# Side-chain replacements in a minibinder for adenosylcobinamide kinase

The target is adenosylcobinamide kinase from Priestia.

Target sequence: MHFVFGGAFNGKRQWIDEYYEMEQTETLSFQHLSRSVDFRKKVYIVEGFTLWVRERIKTLSIEETRGLARRIIEKIKKEEKDKGAHFVLIGTEVGKGIVPMEPLDRHFRDVCGYIYQDMIKAASTVDYIWYGIQERLKGE

Starting minibinder sequence: MEIRRFKNGREVLLLKEFRRDDGSPYLIGRLISPDGVILAGVYALDLKIAFVAVRDKNGVTEIRFPASLEEFIEKMLEVYDELIAQGHNLTLDR

All structures and binding outcomes here are computed predictions, and none has been measured.

## Around target W130 and E47

Assume R19Y and R55D are introduced into the starting binder. Is binding predicted to drop?

Yes, it is predicted to drop sharply. At the start, binder R19 on strand 2 hydrogen-bonds through its backbone to target Q14, and binder R55 on strand 5 lies against target W130. The new design cannot be placed reliably on the target, and the effects of its two replacements cannot be separated. The starting sequence remains the working design.

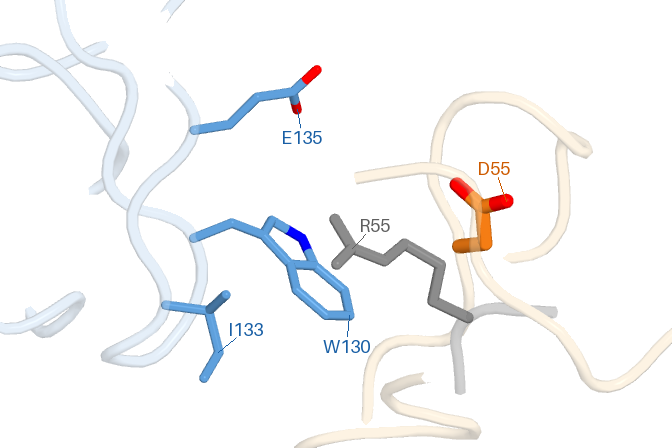
R55D is shown near target W130, I133 and E135, with the old side chain gray, the new one orange and target residues blue. Only one of the repeated predictions is pictured each time, with dashes for its possible hydrogen bonds; only those that persist from model to model count as bonds in the text.

What happens to binding if we go with R55L alone?

Predicted binding gets far weaker. The binder arginine that rests on target W130 is gone, and no dependable complex emerges. Arginine can lay its long chain and flat, charged tip against a tryptophan ring, so the shorter, uncharged leucine probably lacks the reach or the charge needed here. The working design keeps R55.

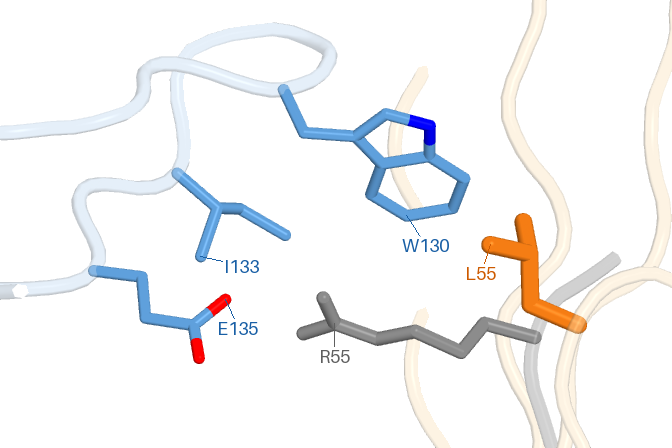
R55L is laid onto the earlier design's pose, beside target W130, I133 and E135.

What does D21L do to the strength of the complex?

Nothing notable, according to the prediction. Binder D21 sits in a loop against target E47, bringing two negative charges together. Leucine keeps the contact without the repulsion, but binder I28 and R30 lose their packing against target Y131. The gain and the losses may cancel, and the replacement is not kept.

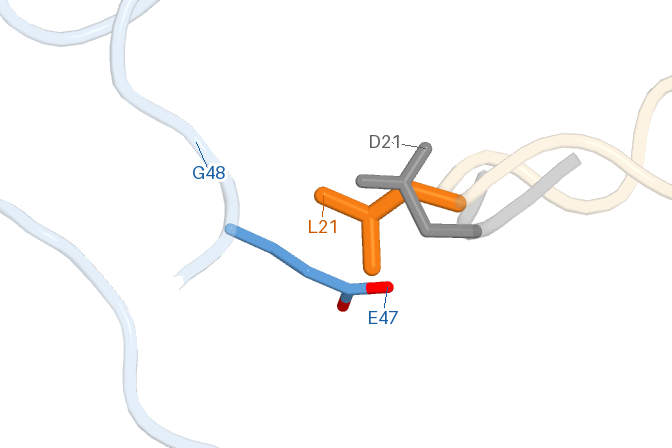
D21L is shown with target E47 and G48.

## The sheet facing target F9, Q14 and Y131

Is A40Y together with A44M likely to strengthen binding?

No, it is expected to weaken binding greatly. Both alanines lie on binder strand 4, where A40 meets target Y131 and A44 meets target F9. With the larger residues, the binder has no clear position on the target. Crowding against those rings is a plausible cause, though either replacement could be responsible. Both alanines stay.

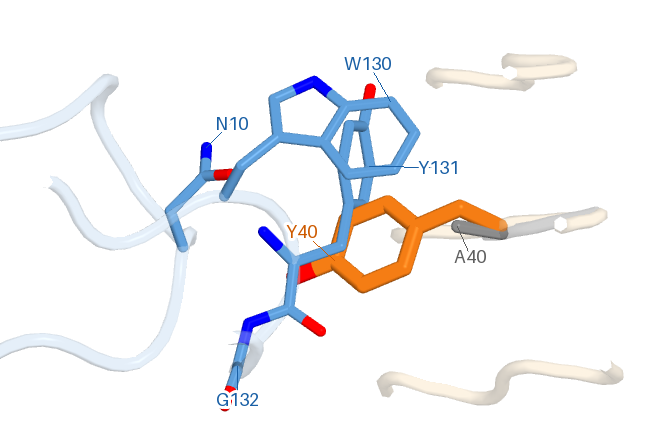
A40Y is laid onto the earlier design's pose, near target N10, W130, Y131 and G132.

I only have budget for designs predicted to improve binding. Does F18L with I28M qualify?

It qualifies, as predicted binding goes up. On binder strand 2, L18 touches target Q14 as the phenylalanine does, and on strand 3, M28 takes over the isoleucine's contact with target Y131. The smaller leucine or the flexible, unbranched methionine may fit more comfortably, but neither is tested alone. Binder R19 and Y26 lose their hydrogen bonds to target Q14, so the contacts do not readily explain the gain. Both replacements enter the working design.

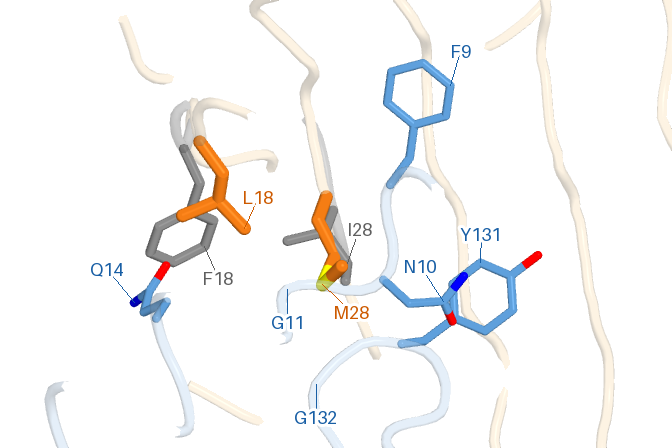
I28M and F18L are shown with target residues including F9, G11, Q14 and Y131.

Assume A40L is added to this working design. Is binding predicted to drop?

Yes, and by a wide margin. Binder A40 offers target Y131 just a methyl group, and with leucine there the modelled complex becomes unreliable. Since leucine is also nonpolar, size is the likely problem, which agrees with the design carrying tyrosine here. A40 is retained.

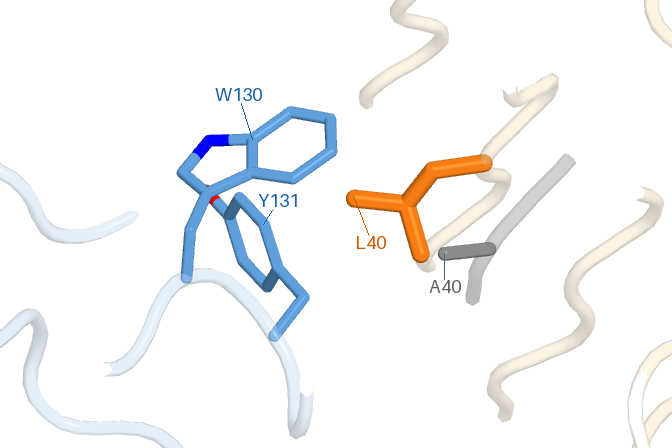
A40L is shown beside target W130 and Y131.

What happens to binding if we go with F51N and R55K?

Binding is predicted to get weaker. On binder strand 5, F51 touches both target F9 and Y131, whereas N51 hydrogen-bonds to Y131 and meets target I98, as binder V42 now does too. Binder K55 preserves the contact with target W130 and adds a salt bridge to target E135.

Elsewhere, binder L47 leaves target F9, and binder E62 loses its hydrogen bond to target Y131. The new polar contacts seem not to repay these losses, although the cost cannot be assigned to one replacement. Neither is carried forward.

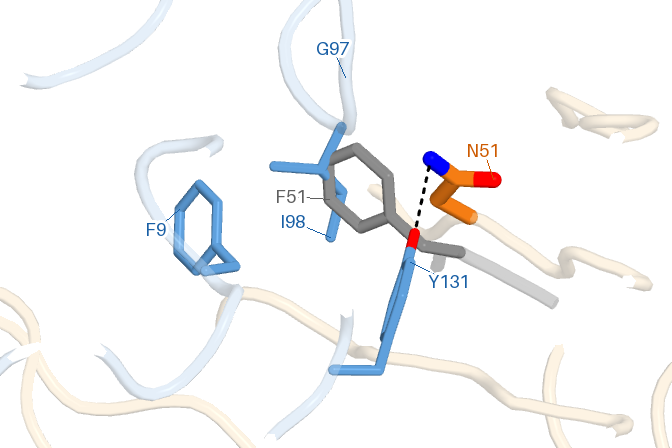
F51N is shown among target F9, G97, I98 and Y131.

What do F51L and R55G do to the strength of the complex?

They weaken the predicted complex severely, leaving no trustworthy arrangement to inspect. Leucine offers less surface than binder F51 presents to target F9 and Y131, and glycine removes the side chain that covers target W130. Given the result for R55L, losing the arginine could be enough, so this design says little about leucine at 51. The working design is unchanged.

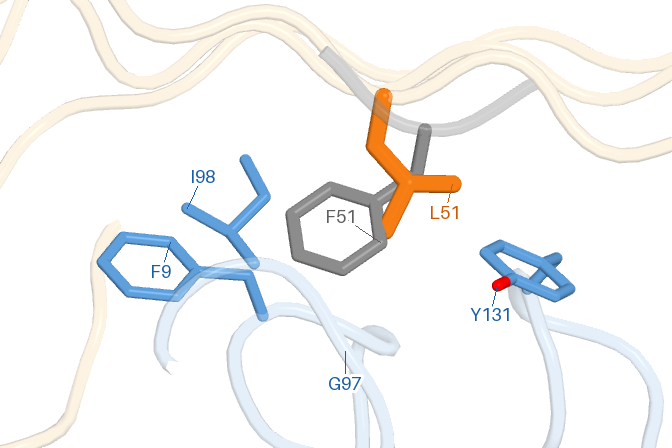
F51L is shown with target F9, G97, I98 and Y131.

Is Y26S likely to strengthen binding?

No, computed binding is much weaker. Y26, on binder strand 3, leans on target F9 and hydrogen-bonds to the backbone of target G11. With serine, the binder finds no convincing placement. Serine has a hydroxyl too, but without the ring it is probably too short to make either contact. Y26 stays.

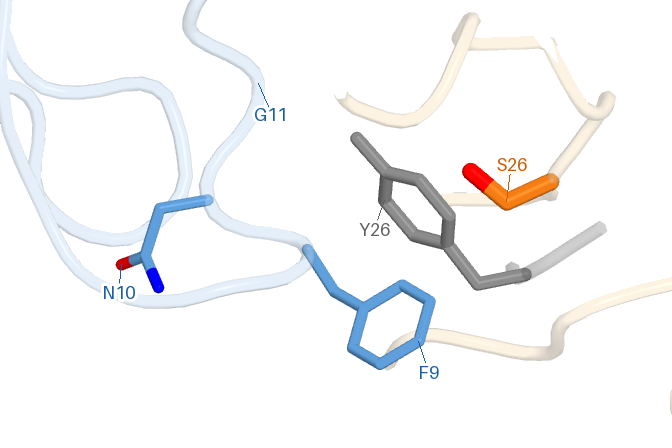
Y26S is shown near target F9, N10 and G11.

If only predicted improvements are worth making, does G41V with R55V qualify?

It doesn't, because predicted binding falls steeply. Binder G41 on strand 4 only grazes target Y131, while binder R55 rests on target W130. How the new design would sit is uncertain. Valine may crowd position 41, but it also lacks arginine's length and charge at 55, which could alone account for the result. Both replacements are left out.

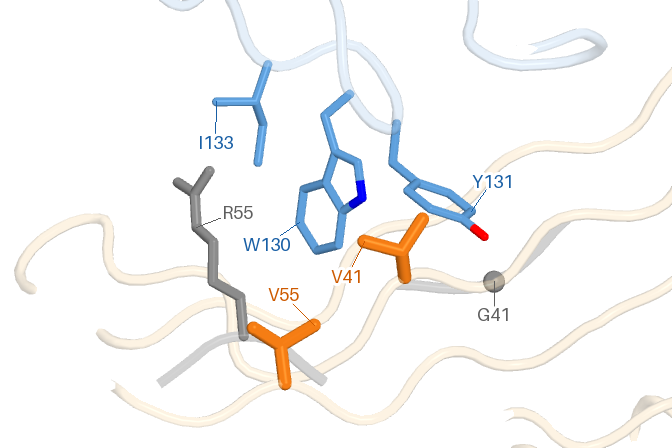
R55V and G41V are laid onto the earlier design's pose, near target W130, Y131 and I133.

Assume A44I is introduced by itself. Is binding predicted to drop?

Yes, a large drop is predicted. Binder A44 lies against target F9, and the isoleucine design yields no reliable bound structure. A bulky, branched side chain probably does not fit beside that ring, a reading consistent with the earlier design containing A44M. The working design keeps its alanine.

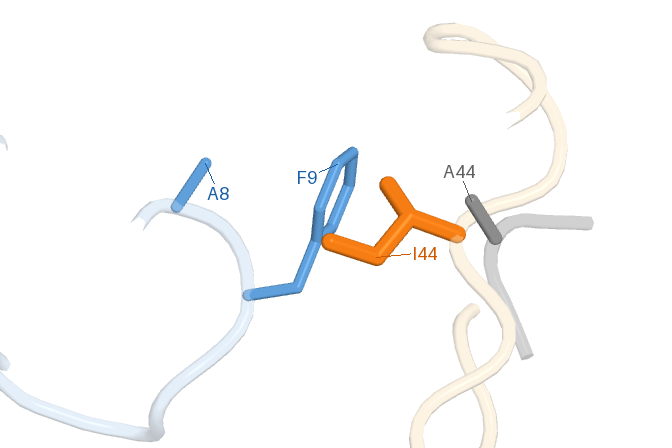
A44I is laid onto the earlier design's pose, beside target A8 and F9.

## The binder's helix and the surroundings of target F9

What happens to binding if we go with L77I?

Very little, with predicted binding roughly unchanged. Position 77 is in the binder's first helix, and neither leucine nor isoleucine makes a lasting contact with the target. Exchanging similar nonpolar residues outside the interface appears to be tolerated, but the replacement is not adopted.

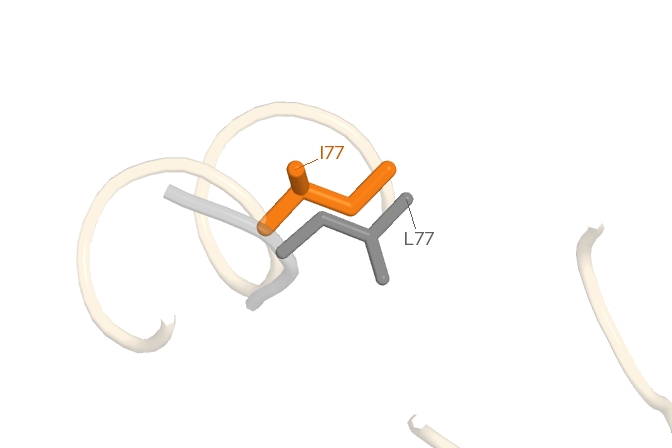
L77I is shown with no target residue close enough to be drawn.

What do L47E and F51Q do to the strength of the complex?

They are predicted to weaken it. Binder L47, in a loop, sits against target F9, which glutamate at that position hardly reaches. Binder Q51 still touches target Y131 and adds a hydrogen bond to it, but gives up phenylalanine's contact with F9. Both replacements take nonpolar cover away from that ring, which probably explains the decline, though their shares are unknown. Neither is kept.

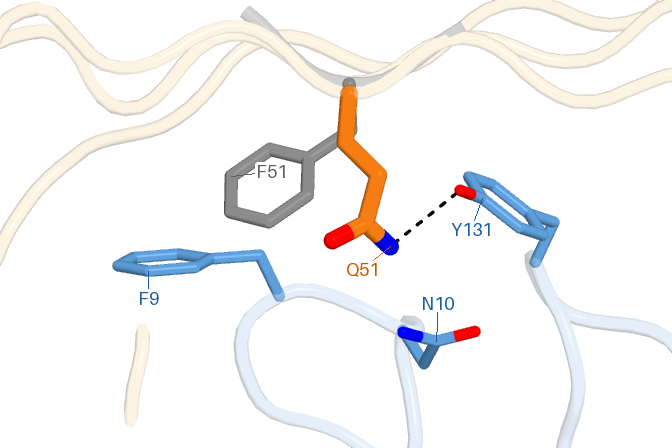
F51Q is shown with target F9, N10 and Y131.

Is R20D likely to strengthen binding?

Yes, the prediction is for stronger binding. Position 20 on binder strand 2 touches target F9 as either arginine or aspartate, so that contact does not explain the gain. One possibility is charge: target K12 is nearby and should prefer a negative neighbor to a positive one. R20D joins F18L and I28M in the working design.

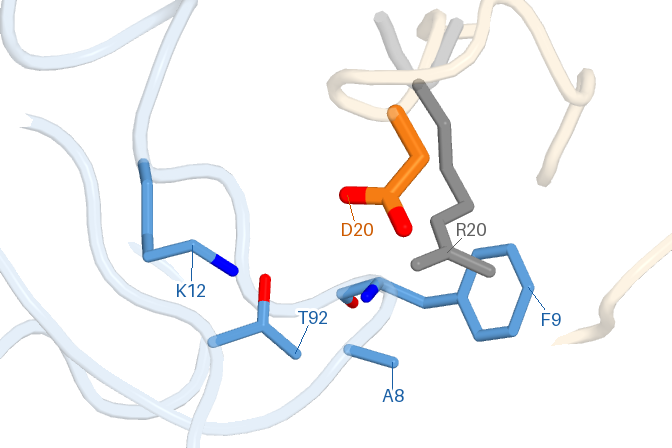
R20D is shown near target A8, F9, K12 and T92.

My budget covers only designs with better predicted binding. Does R19K with V42S qualify?

It does, with a rise in computed binding. Neither arginine nor lysine at binder position 19 holds a consistent contact with the target. On strand 4, binder S42 keeps valine's contacts with target F9 and Y131 and adds a hydrogen bond to the F9 backbone. Binder M28 also gains contact with target G11, while binder E62 loses its packing against Y131.

A small hydroxyl side chain pairing with the target's backbone is a plausible source of the gain, but a contribution from R19K cannot be excluded. Both replacements pass into the working design.

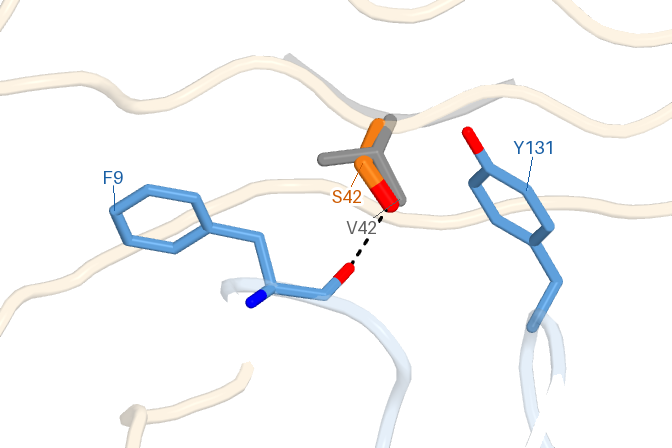
V42S is shown with target F9 and Y131.

Assume L14E and R64E are introduced. Is binding predicted to drop?

No, it is predicted to stay about level. Binder position 14, on strand 2, has no persistent target contact before or after. On strand 6, binder E64 touches target V99, where R64 has no regular partner. Binder D20 gains a salt bridge to target K12, while binder S42 loses its packing against target Y131. These shifts may offset one another, and the replacements are not retained.

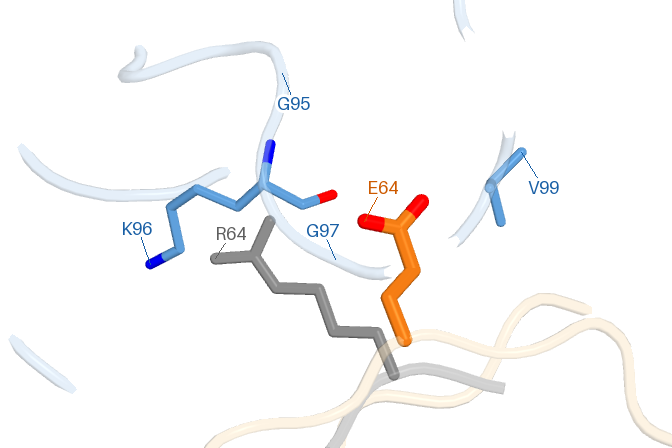
R64E is shown near target G95, K96, G97 and V99.

## The interface as a whole

The best design of the series carries F18L, R19K, R20D, I28M and V42S. It is predicted to bind far better than the start, and its interface is modelled with confidence.

Its sequence is: MEIRRFKNGREVLLLKELKDDDGSPYLMGRLISPDGVILAGSYALDLKIAFVAVRDKNGVTEIRFPASLEEFIEKMLEVYDELIAQGHNLTLDR

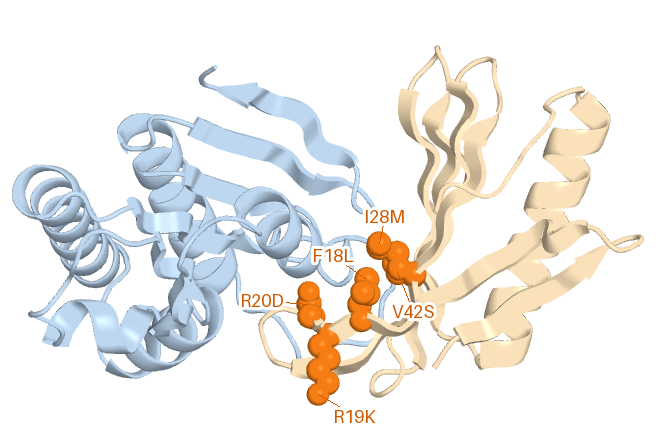
The whole final complex is shown with the target pale blue, the binder pale orange and the side chains that differ from the start as orange spheres.

The predictions favor a binder sheet fitted closely around the target's aromatic F9, W130 and Y131. At target F9, they favor the ring of binder Y26, whose side chain also bonds to the target G11 backbone, and nonpolar cover from binder L47 and F51. Binder positions 40 and 44 do best as alanine. Against target W130, arginine is favored at binder position 55. Lysine, also long and positive, is the only alternative tried that leaves a well-defined complex.

Around this core, the predictions favor aspartate at binder position 20, leucine at 18 paired with methionine at 28, and a backbone-bonding serine at 42 paired with lysine at 19. Binder R30 and E62 hydrogen-bond to target Y131, and binder I38, A53 and V60 lie against target W130, but these positions are never varied, so their preferences remain open.

The predictions argue against bulk at binder positions 40 and 44, serine at 26, shorter neutral or acidic residues at 55, and polar replacements at 47 and 51 that uncover target F9. An added hydrogen bond or salt bridge is no assurance of better predicted binding, especially when it comes at the expense of packing around the target's rings.